Designing a minibinder for a Chitinophagaceae sigma factor sensor

How does a protein grip helices where hydrophobic side chains lie among many arginines and lysines? Each basic residue offers both a charged tip for salt bridges and a hydrocarbon stem for packing. This is the problem posed by our target, the sensor of ECF-type sigma factor from Chitinophagaceae.

Target sequence: MKRILPFVILFTLSFAYSTQAQRSQSEKIEALKIAFLTERLQLTSSEAQQFWPVYQSYQNEVKGLRVDRKDGDILENEEKLLAIKKKYRPSFEKVIGADKTSRLYQAEKDFRTVLIKRLRNQRKN

Starting binder, 81 residues: DDLDDIMSAFSASDQQVFQKFIDAILDAIDSGDDDEDLFEYAYKSLMKKGVSSDMIEFALSLFSIIFDDYDDDDDDDDDDD

Predicted structure:
């Protein structure tokens, strides 16, 4: 019994260390989005550093809305999404200013367009 | 290519399952049929196929970005300018 416990602890620590050191593929696509939005909004390093934690919180709420969605009313889902965007607007404005915040939605649409074009090119190859 | 590098980290069988669903999503977008039912169908189908957890998280990130268009809110269309 005692000998098994150290093995479990060492194995768990090794696994946790490996996972922390290796980026998941979803994190790589998020890093591409981060780089794109930083450039498109012309964020300074200070703005980017403050913006991304807030943006990640916003994205987690949006993702949770989509994953928990049932066969629901499309209008209700759109209202919930708009409510999340309105909830986060003051937080974005605090860290990047109102002008860059007003352009955030279009910058997100621009990234979607780039991503879809890349997926089509990959499929063609 | 960044997407090629990302995809190459998955097994060949995960890549094939995911590519079929991406092809279907892209074909639906091209035909103008890119609504929320397609997202839910694609996500549930990936869960049923038993692909790796990393592929599921990657698919959720991609689908969130693709359907982030929320043009839904496009509001609108009502306008003609």

The binder has four helices and an acidic tail. Each round mutates the parent, meaning the best design so far, and only an improvement replaces it. Residues belong to the binder unless assigned to the target. All structures and outcomes are computed, and none has been confirmed by experiment.

1. Q: Does the variant with p.Glu57Tyr, p.Leu60Ile and p.Phe67Tyr still hold the target as well as before?

A: No, it is predicted to hold far less well. In the parent's helix 4, Glu57 and Leu60 only graze the target, while Phe67 makes a backbone hydrogen bond with target Arg66. The variant cannot be placed reliably, so the cause stays open.

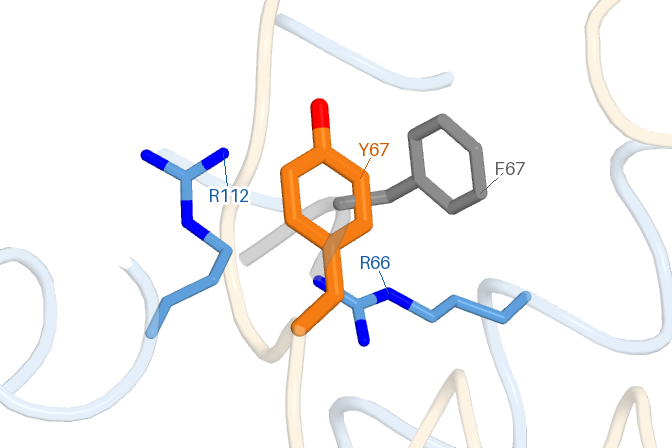
Position of p.Phe67Tyr with target Arg66 and Arg112; close-ups show old side chains in gray, new ones in orange and target residues in blue. Only one of the repeated predictions is pictured each time, with dashes for its possible hydrogen bonds; only those that persist from model to model count as bonds in the text.

2. Q: Do p.Asp4Glu, p.Asp54Val and p.Asp73Glu make binding tighter or looser?

A: Looser, in the prediction. Asp4 in helix 1 hydrogen-bonds to target Gln122, whereas the other two positions have no lasting contact. Lengthening Asp4 might disturb that bond, but the variant's placement is too uncertain to tell.

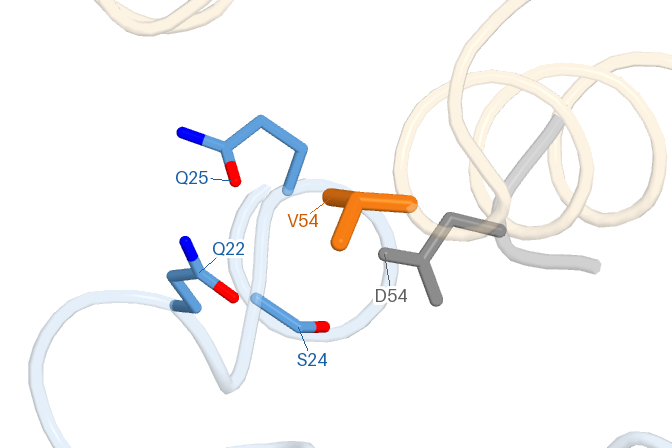
Position of p.Asp54Val with target Gln22, Ser24 and Gln25.

3. Q: Do p.Phe67Ala, p.Asp68Gly and p.Tyr70Phe leave binding unchanged?

A: No, predicted binding falls sharply, and no dependable complex emerges. Just past helix 4, Asp68 forms a salt bridge with target Lys33, though it also lies near target Glu108. Glycine removes that charge and loosens the backbone, but its effect cannot be separated from the others.

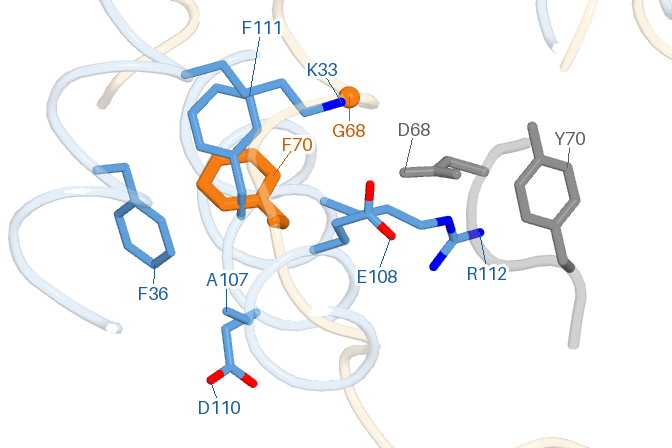
Positions of p.Tyr70Phe and p.Asp68Gly, overlaid on the parent's pose, with target Lys33, Glu108 and Arg112.

4. Q: What is the binding verdict on p.Phe67Ala alone?

A: Favorable: stronger predicted binding. Ala67 only brushes target Arg66, but Ser64 now makes a backbone hydrogen bond to that arginine, and Ile29 meets target Ile116. Removing the ring may let helix 4 settle better. Round 3's loss therefore probably involves its other mutations. Ala67 is carried forward.

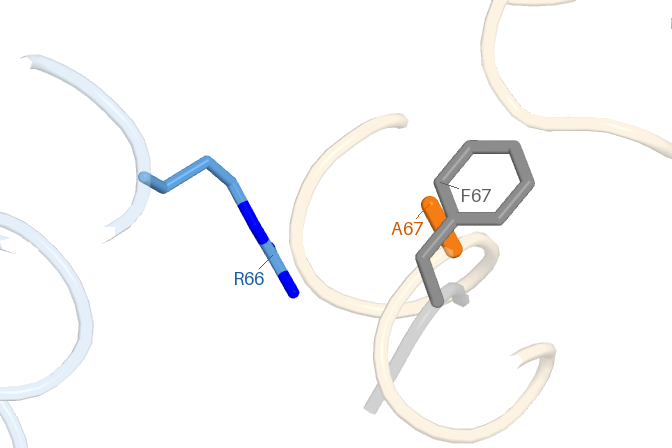
Position of p.Phe67Ala with target Arg66.

5. Q: Weaker or stronger: the binder with p.Leu26Val, p.Glu36Ala and p.Asp81Gln?

A: Neither, as modelled. The shorter Val26 in helix 2 loses target Leu119 but still rests against target Arg120 and Arg123. Ala36 gives up a salt bridge to target Arg69 while Asp37 gains one, which may compensate. Position 81 stays out of contact.

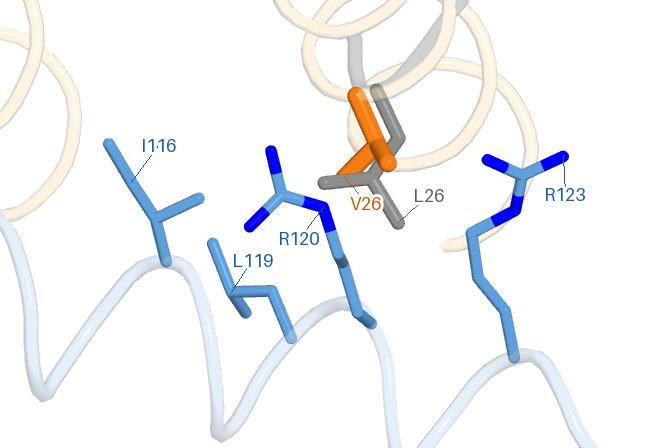
Position of p.Leu26Val with target Ile116, Leu119, Arg120 and Arg123.

6. Q: How do p.Leu3Ile, p.Ile6Asp and p.Asp54Asn affect recognition of the target?

A: Predicted recognition suffers badly, leaving no trustworthy pose. In the parent's helix 1, Leu3 lies against target Arg118 and Leu119, and Ile6 against target Gln25 and Lys28. Burying aspartate in place of a packed hydrocarbon is a plausible cost, though it is not tested alone.

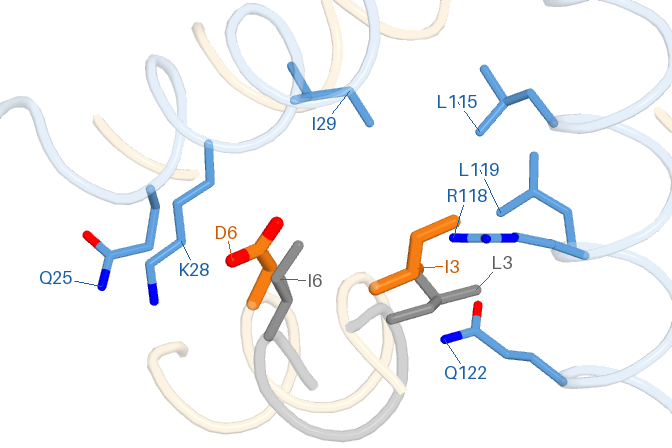
Positions of p.Leu3Ile and p.Ile6Asp with target Gln25, Lys28, Arg118 and Leu119.

7. Q: With p.Glu40Phe, p.Leu60Glu and p.Phe63Tyr, does the binder still hold on as well?

A: Yes, and it is predicted to hold even better. Three previously unengaged positions now make contact: Phe40 in helix 3 with target Arg69, Glu60 with target Lys63 and Val67, and Tyr63 with target Arg66. Aromatic rings suit arginine's flat tip and long stem, which may contribute. All three mutations enter the parent.

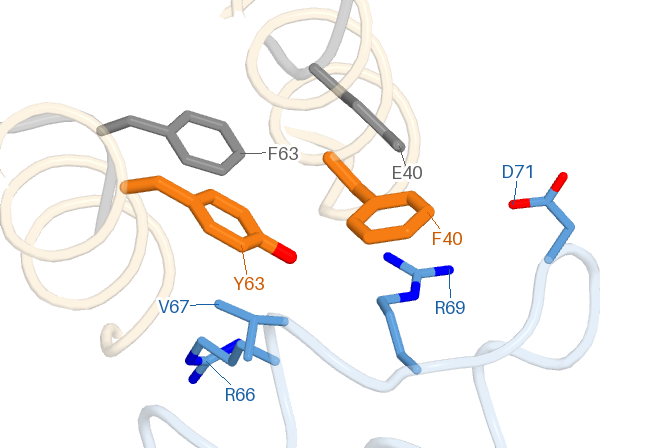
Positions of p.Glu40Phe and p.Phe63Tyr with target Arg66, Val67, Arg69 and Asp71.

8. Q: Is binding tighter or looser with p.Glu36Asp, p.Glu57Leu and p.Asp75Glu?

A: Neither; computed binding is about the same. Asp36 keeps the salt bridge to target Arg66. It loses both a backbone hydrogen bond to target Arg69 and a close approach to negatively charged target Glu78, effects that may cancel. Position 57 still skims target Ser26, and position 75 remains free.

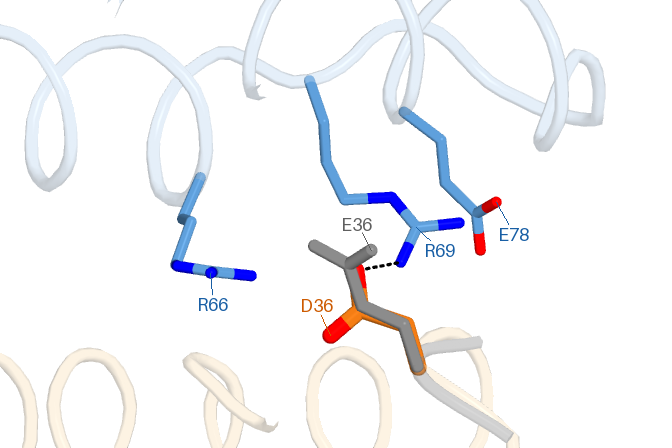
Position of p.Glu36Asp with target Arg66, Arg69 and Glu78.

9. Q: Is binding unchanged by p.Asp27Phe, p.Asp30Gln and p.Ser64Tyr?

A: No, predicted binding drops greatly. Helix 2 loses the salt bridges from Asp27 to target Arg123 and from Asp30 to target Arg120. Tyr64 adds packing against target Arg66, but Phe40 leaves target Arg69, and Tyr43 and Glu60 leave target Val67. Lost charge pairing or crowding could be responsible, despite new salt bridges elsewhere.

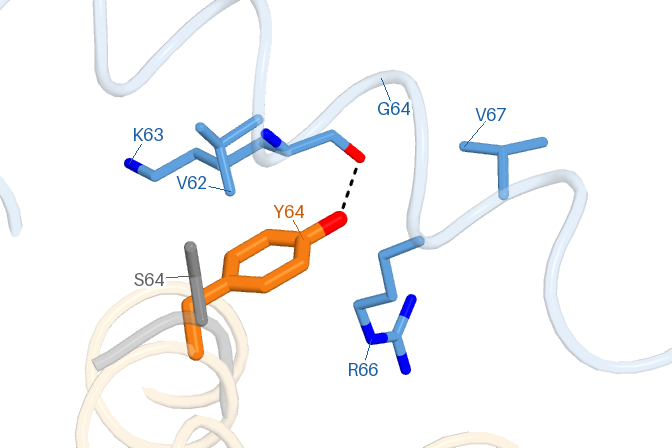
Position of p.Ser64Tyr with target Lys63, Arg66 and Val67.

10. Q: What is the verdict on p.Phe10Gly, p.Leu26Met and p.Asp34Leu?

A: Unfavorable: much weaker predicted binding. Glycine removes the ring that loop residue Phe10 sets against target Gln25, while methionine puts a more flexible chain beside target Leu119, Arg120 and Arg123. Asp34 has no stable partner in this parent. Without a credible variant complex, lost packing is only a guess.

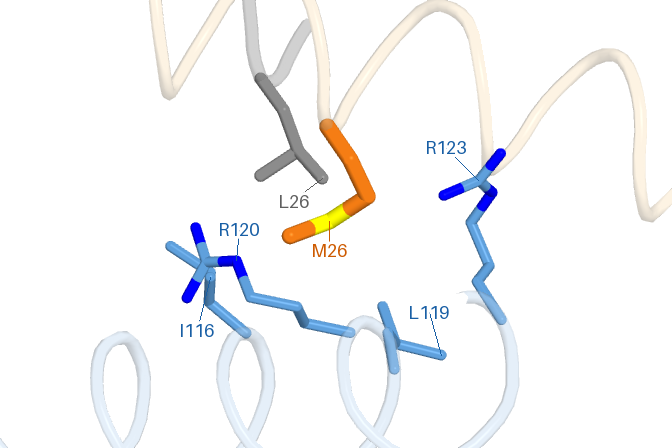
Position of p.Leu26Met with target Ile116, Leu119, Arg120 and Arg123.

11. Q: Weaker or stronger with p.Phe58Gln, p.Tyr63Asn and p.Asp69Ala?

A: Far weaker, as computed. Gln58 keeps its packing against target Gln25 and Ile29, even adding a hydrogen bond. However, Asn63 no longer reaches target Arg66, and Ala69 loses the salt bridge and packing with target Arg112. Releasing these arginines may outweigh the new bond.

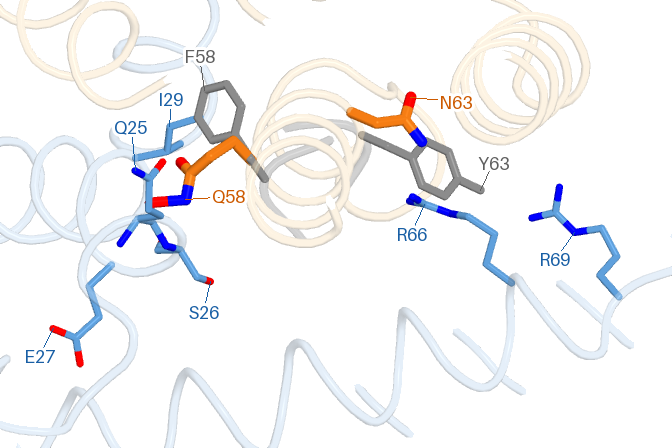
Positions of p.Phe58Gln and p.Tyr63Asn with target Gln25, Ser26, Ile29 and Arg66.

12. Q: What do p.Asp54Gln, p.Glu57Asp and p.Ile65Trp do for recognition?

A: Predicted recognition looks essentially the same. Trp65 in helix 4 retains target Phe111 and Leu115, reaches target Ile29, Glu30 and Lys33, and hydrogen-bonds to target Gln59. Meanwhile Ser61 loses its bond to target Glu30, and positions 54 and 57 stay peripheral. Extra contacts need not make a better design.

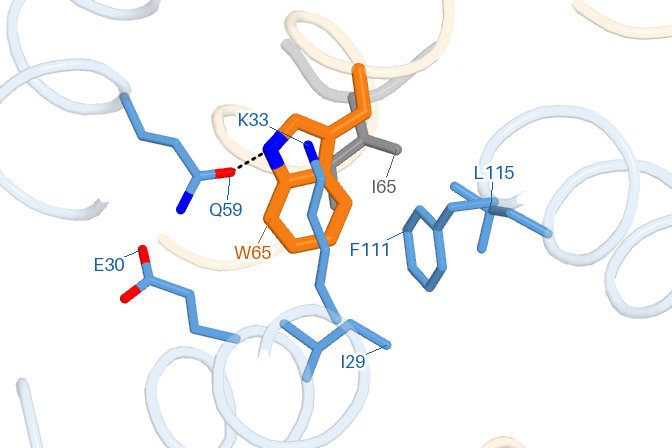
Position of p.Ile65Trp with target Ile29, Lys33, Gln59, Phe111 and Leu115.

13. Q: Does the binder hold on as well with p.Tyr43Phe, p.Ser61Ala and p.Tyr70Phe?

A: Yes, about as well in the prediction. Each mutation removes a hydroxyl. Ala61 cannot hydrogen-bond to target Glu30, and Phe43 eases away from target Val67. Phe70 meets target Arg112 as Asp69 loses its salt bridge there. These hydroxyls seem dispensable as a group.

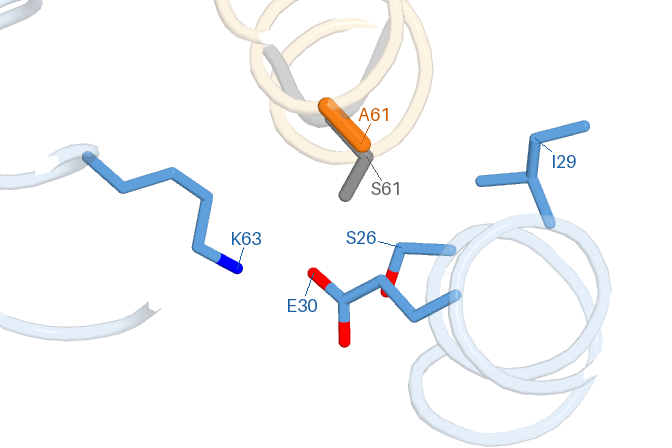
Position of p.Ser61Ala with target Ser26, Ile29, Glu30 and Lys63.

14. Q: Do p.Asp34Glu, p.Phe40Leu and p.Glu60Pro tighten or loosen binding?

A: They loosen predicted binding greatly, and the pose becomes uncertain. The parent sets Phe40 against target Arg69 and Glu60 against target Lys63 and Val67. Proline lacks the backbone amide hydrogen that a helix uses, so it may distort helix 4; losing the ring could also matter.

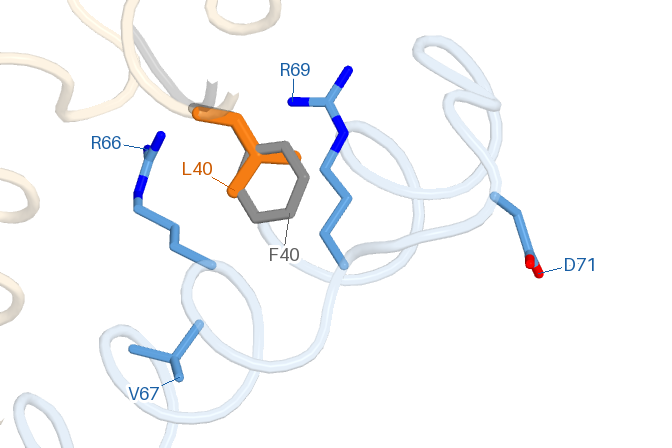
Position of p.Phe40Leu with target Arg66, Val67, Arg69 and Asp71.

15. Q: Do p.Phe58Val, p.Asp68Ile and p.Asp71Val leave binding unchanged?

A: Yes, modelled binding is essentially unchanged. Val58 still covers target Gln25 and Ile29, suggesting that a ring is optional here. Ile68 sheds both a salt bridge to target Arg66 and a likely repulsion from target Glu108, perhaps an even trade. Binder position 71 remains unengaged.

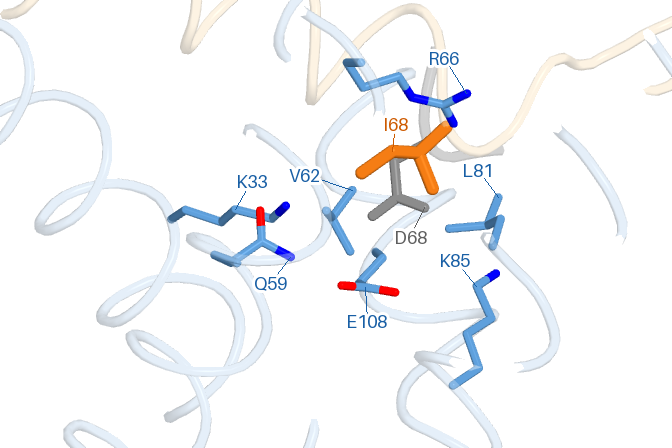
Position of p.Asp68Ile with target Lys33, Arg66, Lys85 and Glu108.

16. Q: What is the verdict on p.Glu57Phe, p.Glu60Tyr and p.Ala67Val?

A: Unfavorable: weaker predicted binding. Tyr60 hydrogen-bonds to the backbone of target Lys63 but loses target Val67, while positions 57 and 67 keep their contacts. Phe40 and Tyr43 also part from target Arg69 and Val67, so added bulk on helix 4 may displace helix 3.

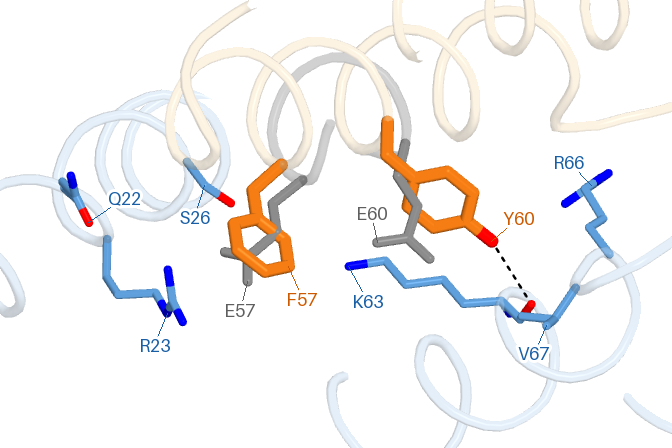
Positions of p.Glu60Tyr and p.Glu57Phe with target Ser26, Lys63, Arg66 and Val67.

17. Q: Weaker or stronger: the binder with p.Asp2Pro, p.Tyr41Arg and p.Leu62Ile?

A: Stronger, by prediction. Where Tyr41 in helix 3 hardly reaches target Asp71, Arg41 forms a salt bridge. Pro2 and Ile62 preserve contacts with target Leu32 and Leu115, respectively. Elsewhere, Asp1 pairs with target Arg118 and Phe18 meets target Leu119. Charge pairing plausibly helps, but no mutation is isolated. All three are carried forward.

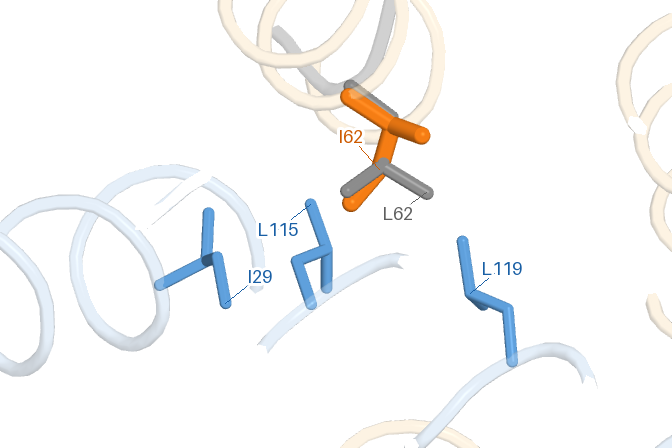
Position of p.Leu62Ile with target Ile29, Leu115 and Leu119.

18. Q: How does recognition respond to p.Met7Val, p.Asp35Asn and p.Asp74Arg?

A: Predicted recognition improves. Val7 in helix 1 nestles against target Gln122, which Met7 only grazes, and Ile66 gains target Ile116, although Leu3 and Ala9 lose some packing. Loop positions 35 and 74 make no lasting contact before or after, so any contribution from them is unexplained. This variant becomes the parent.

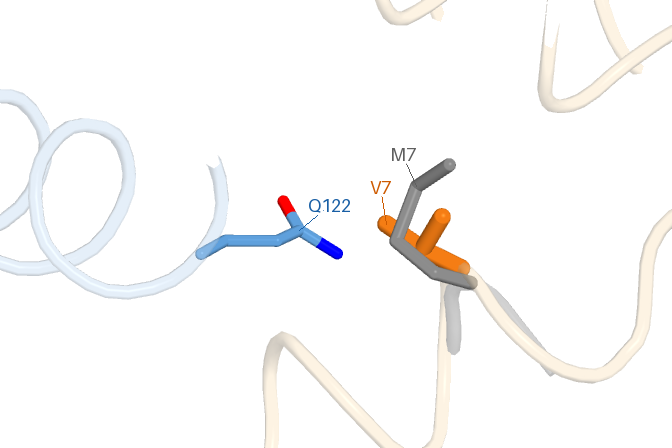
Position of p.Met7Val with target Gln122.

19. Q: Does the p.Asp72Leu variant still hold on as well?

A: Yes, about as well, as modelled. Asp72 in the tail has no regular partner, and leucine merely brushes target Tyr105. Leu3 and Asp4 gain contact with target Gln122 without evident benefit. This tail charge appears unnecessary, and the parent stays.

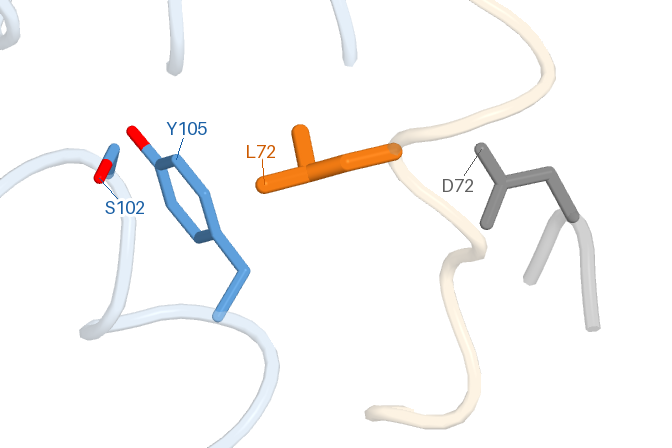
Position of p.Asp72Leu, with the parent overlaid on the new pose, beside target Ser102 and Tyr105.

The best design comes from round 18: DPLDDIVSAFSASDQQVFQKFIDAILDAIDSGDDNEDLFFRAYKSLMKKGVSSDMIEFAESIYSIIADDYDDDRDDDDDDD

It carries the mutations of rounds 4, 7, 17 and 18, has a confidently modelled interface, and is predicted to bind far better than the start.

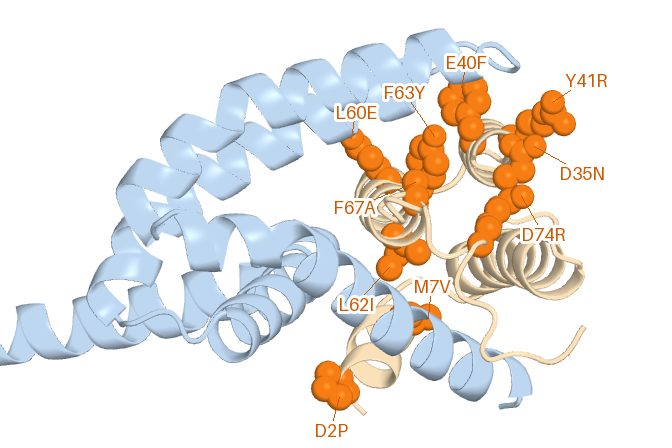
The final complex, with the target pale blue, the binder pale orange and side chains that differ from the start as orange spheres.

What does this target want? The predictions favor hydrophobic packing bordered by matched charges. Leu3, Phe18, Ile29, Ile62, Ile65 and Ile66 cover the patch of target Phe111, Leu115, Ile116 and Leu119, while Ile6, Phe10 and Phe58 gather around target Gln25. Acids at binder positions 23, 27 and 30 meet target Arg120 and Arg123, and Asp69 meets target Arg112.

Around target Arg66, Val67 and Arg69, the predictions favor aromatic rings at binder positions 40 and 63, glutamate at 60 and an acid at 36 or 37, with Arg41 facing target Asp71. Alanine at binder position 67 is the only gain shown by a lone mutation. Valine at 26 or 58 and tryptophan at 65 appear tolerated.

The cautions come from grouped mutations and remain tentative: the predictions disfavor designs that put charge at binder position 6, proline at 60 or bulky rings at 60 or 64, or that strip the rings from 10, 40 or 63 or the acids from 27 and 30.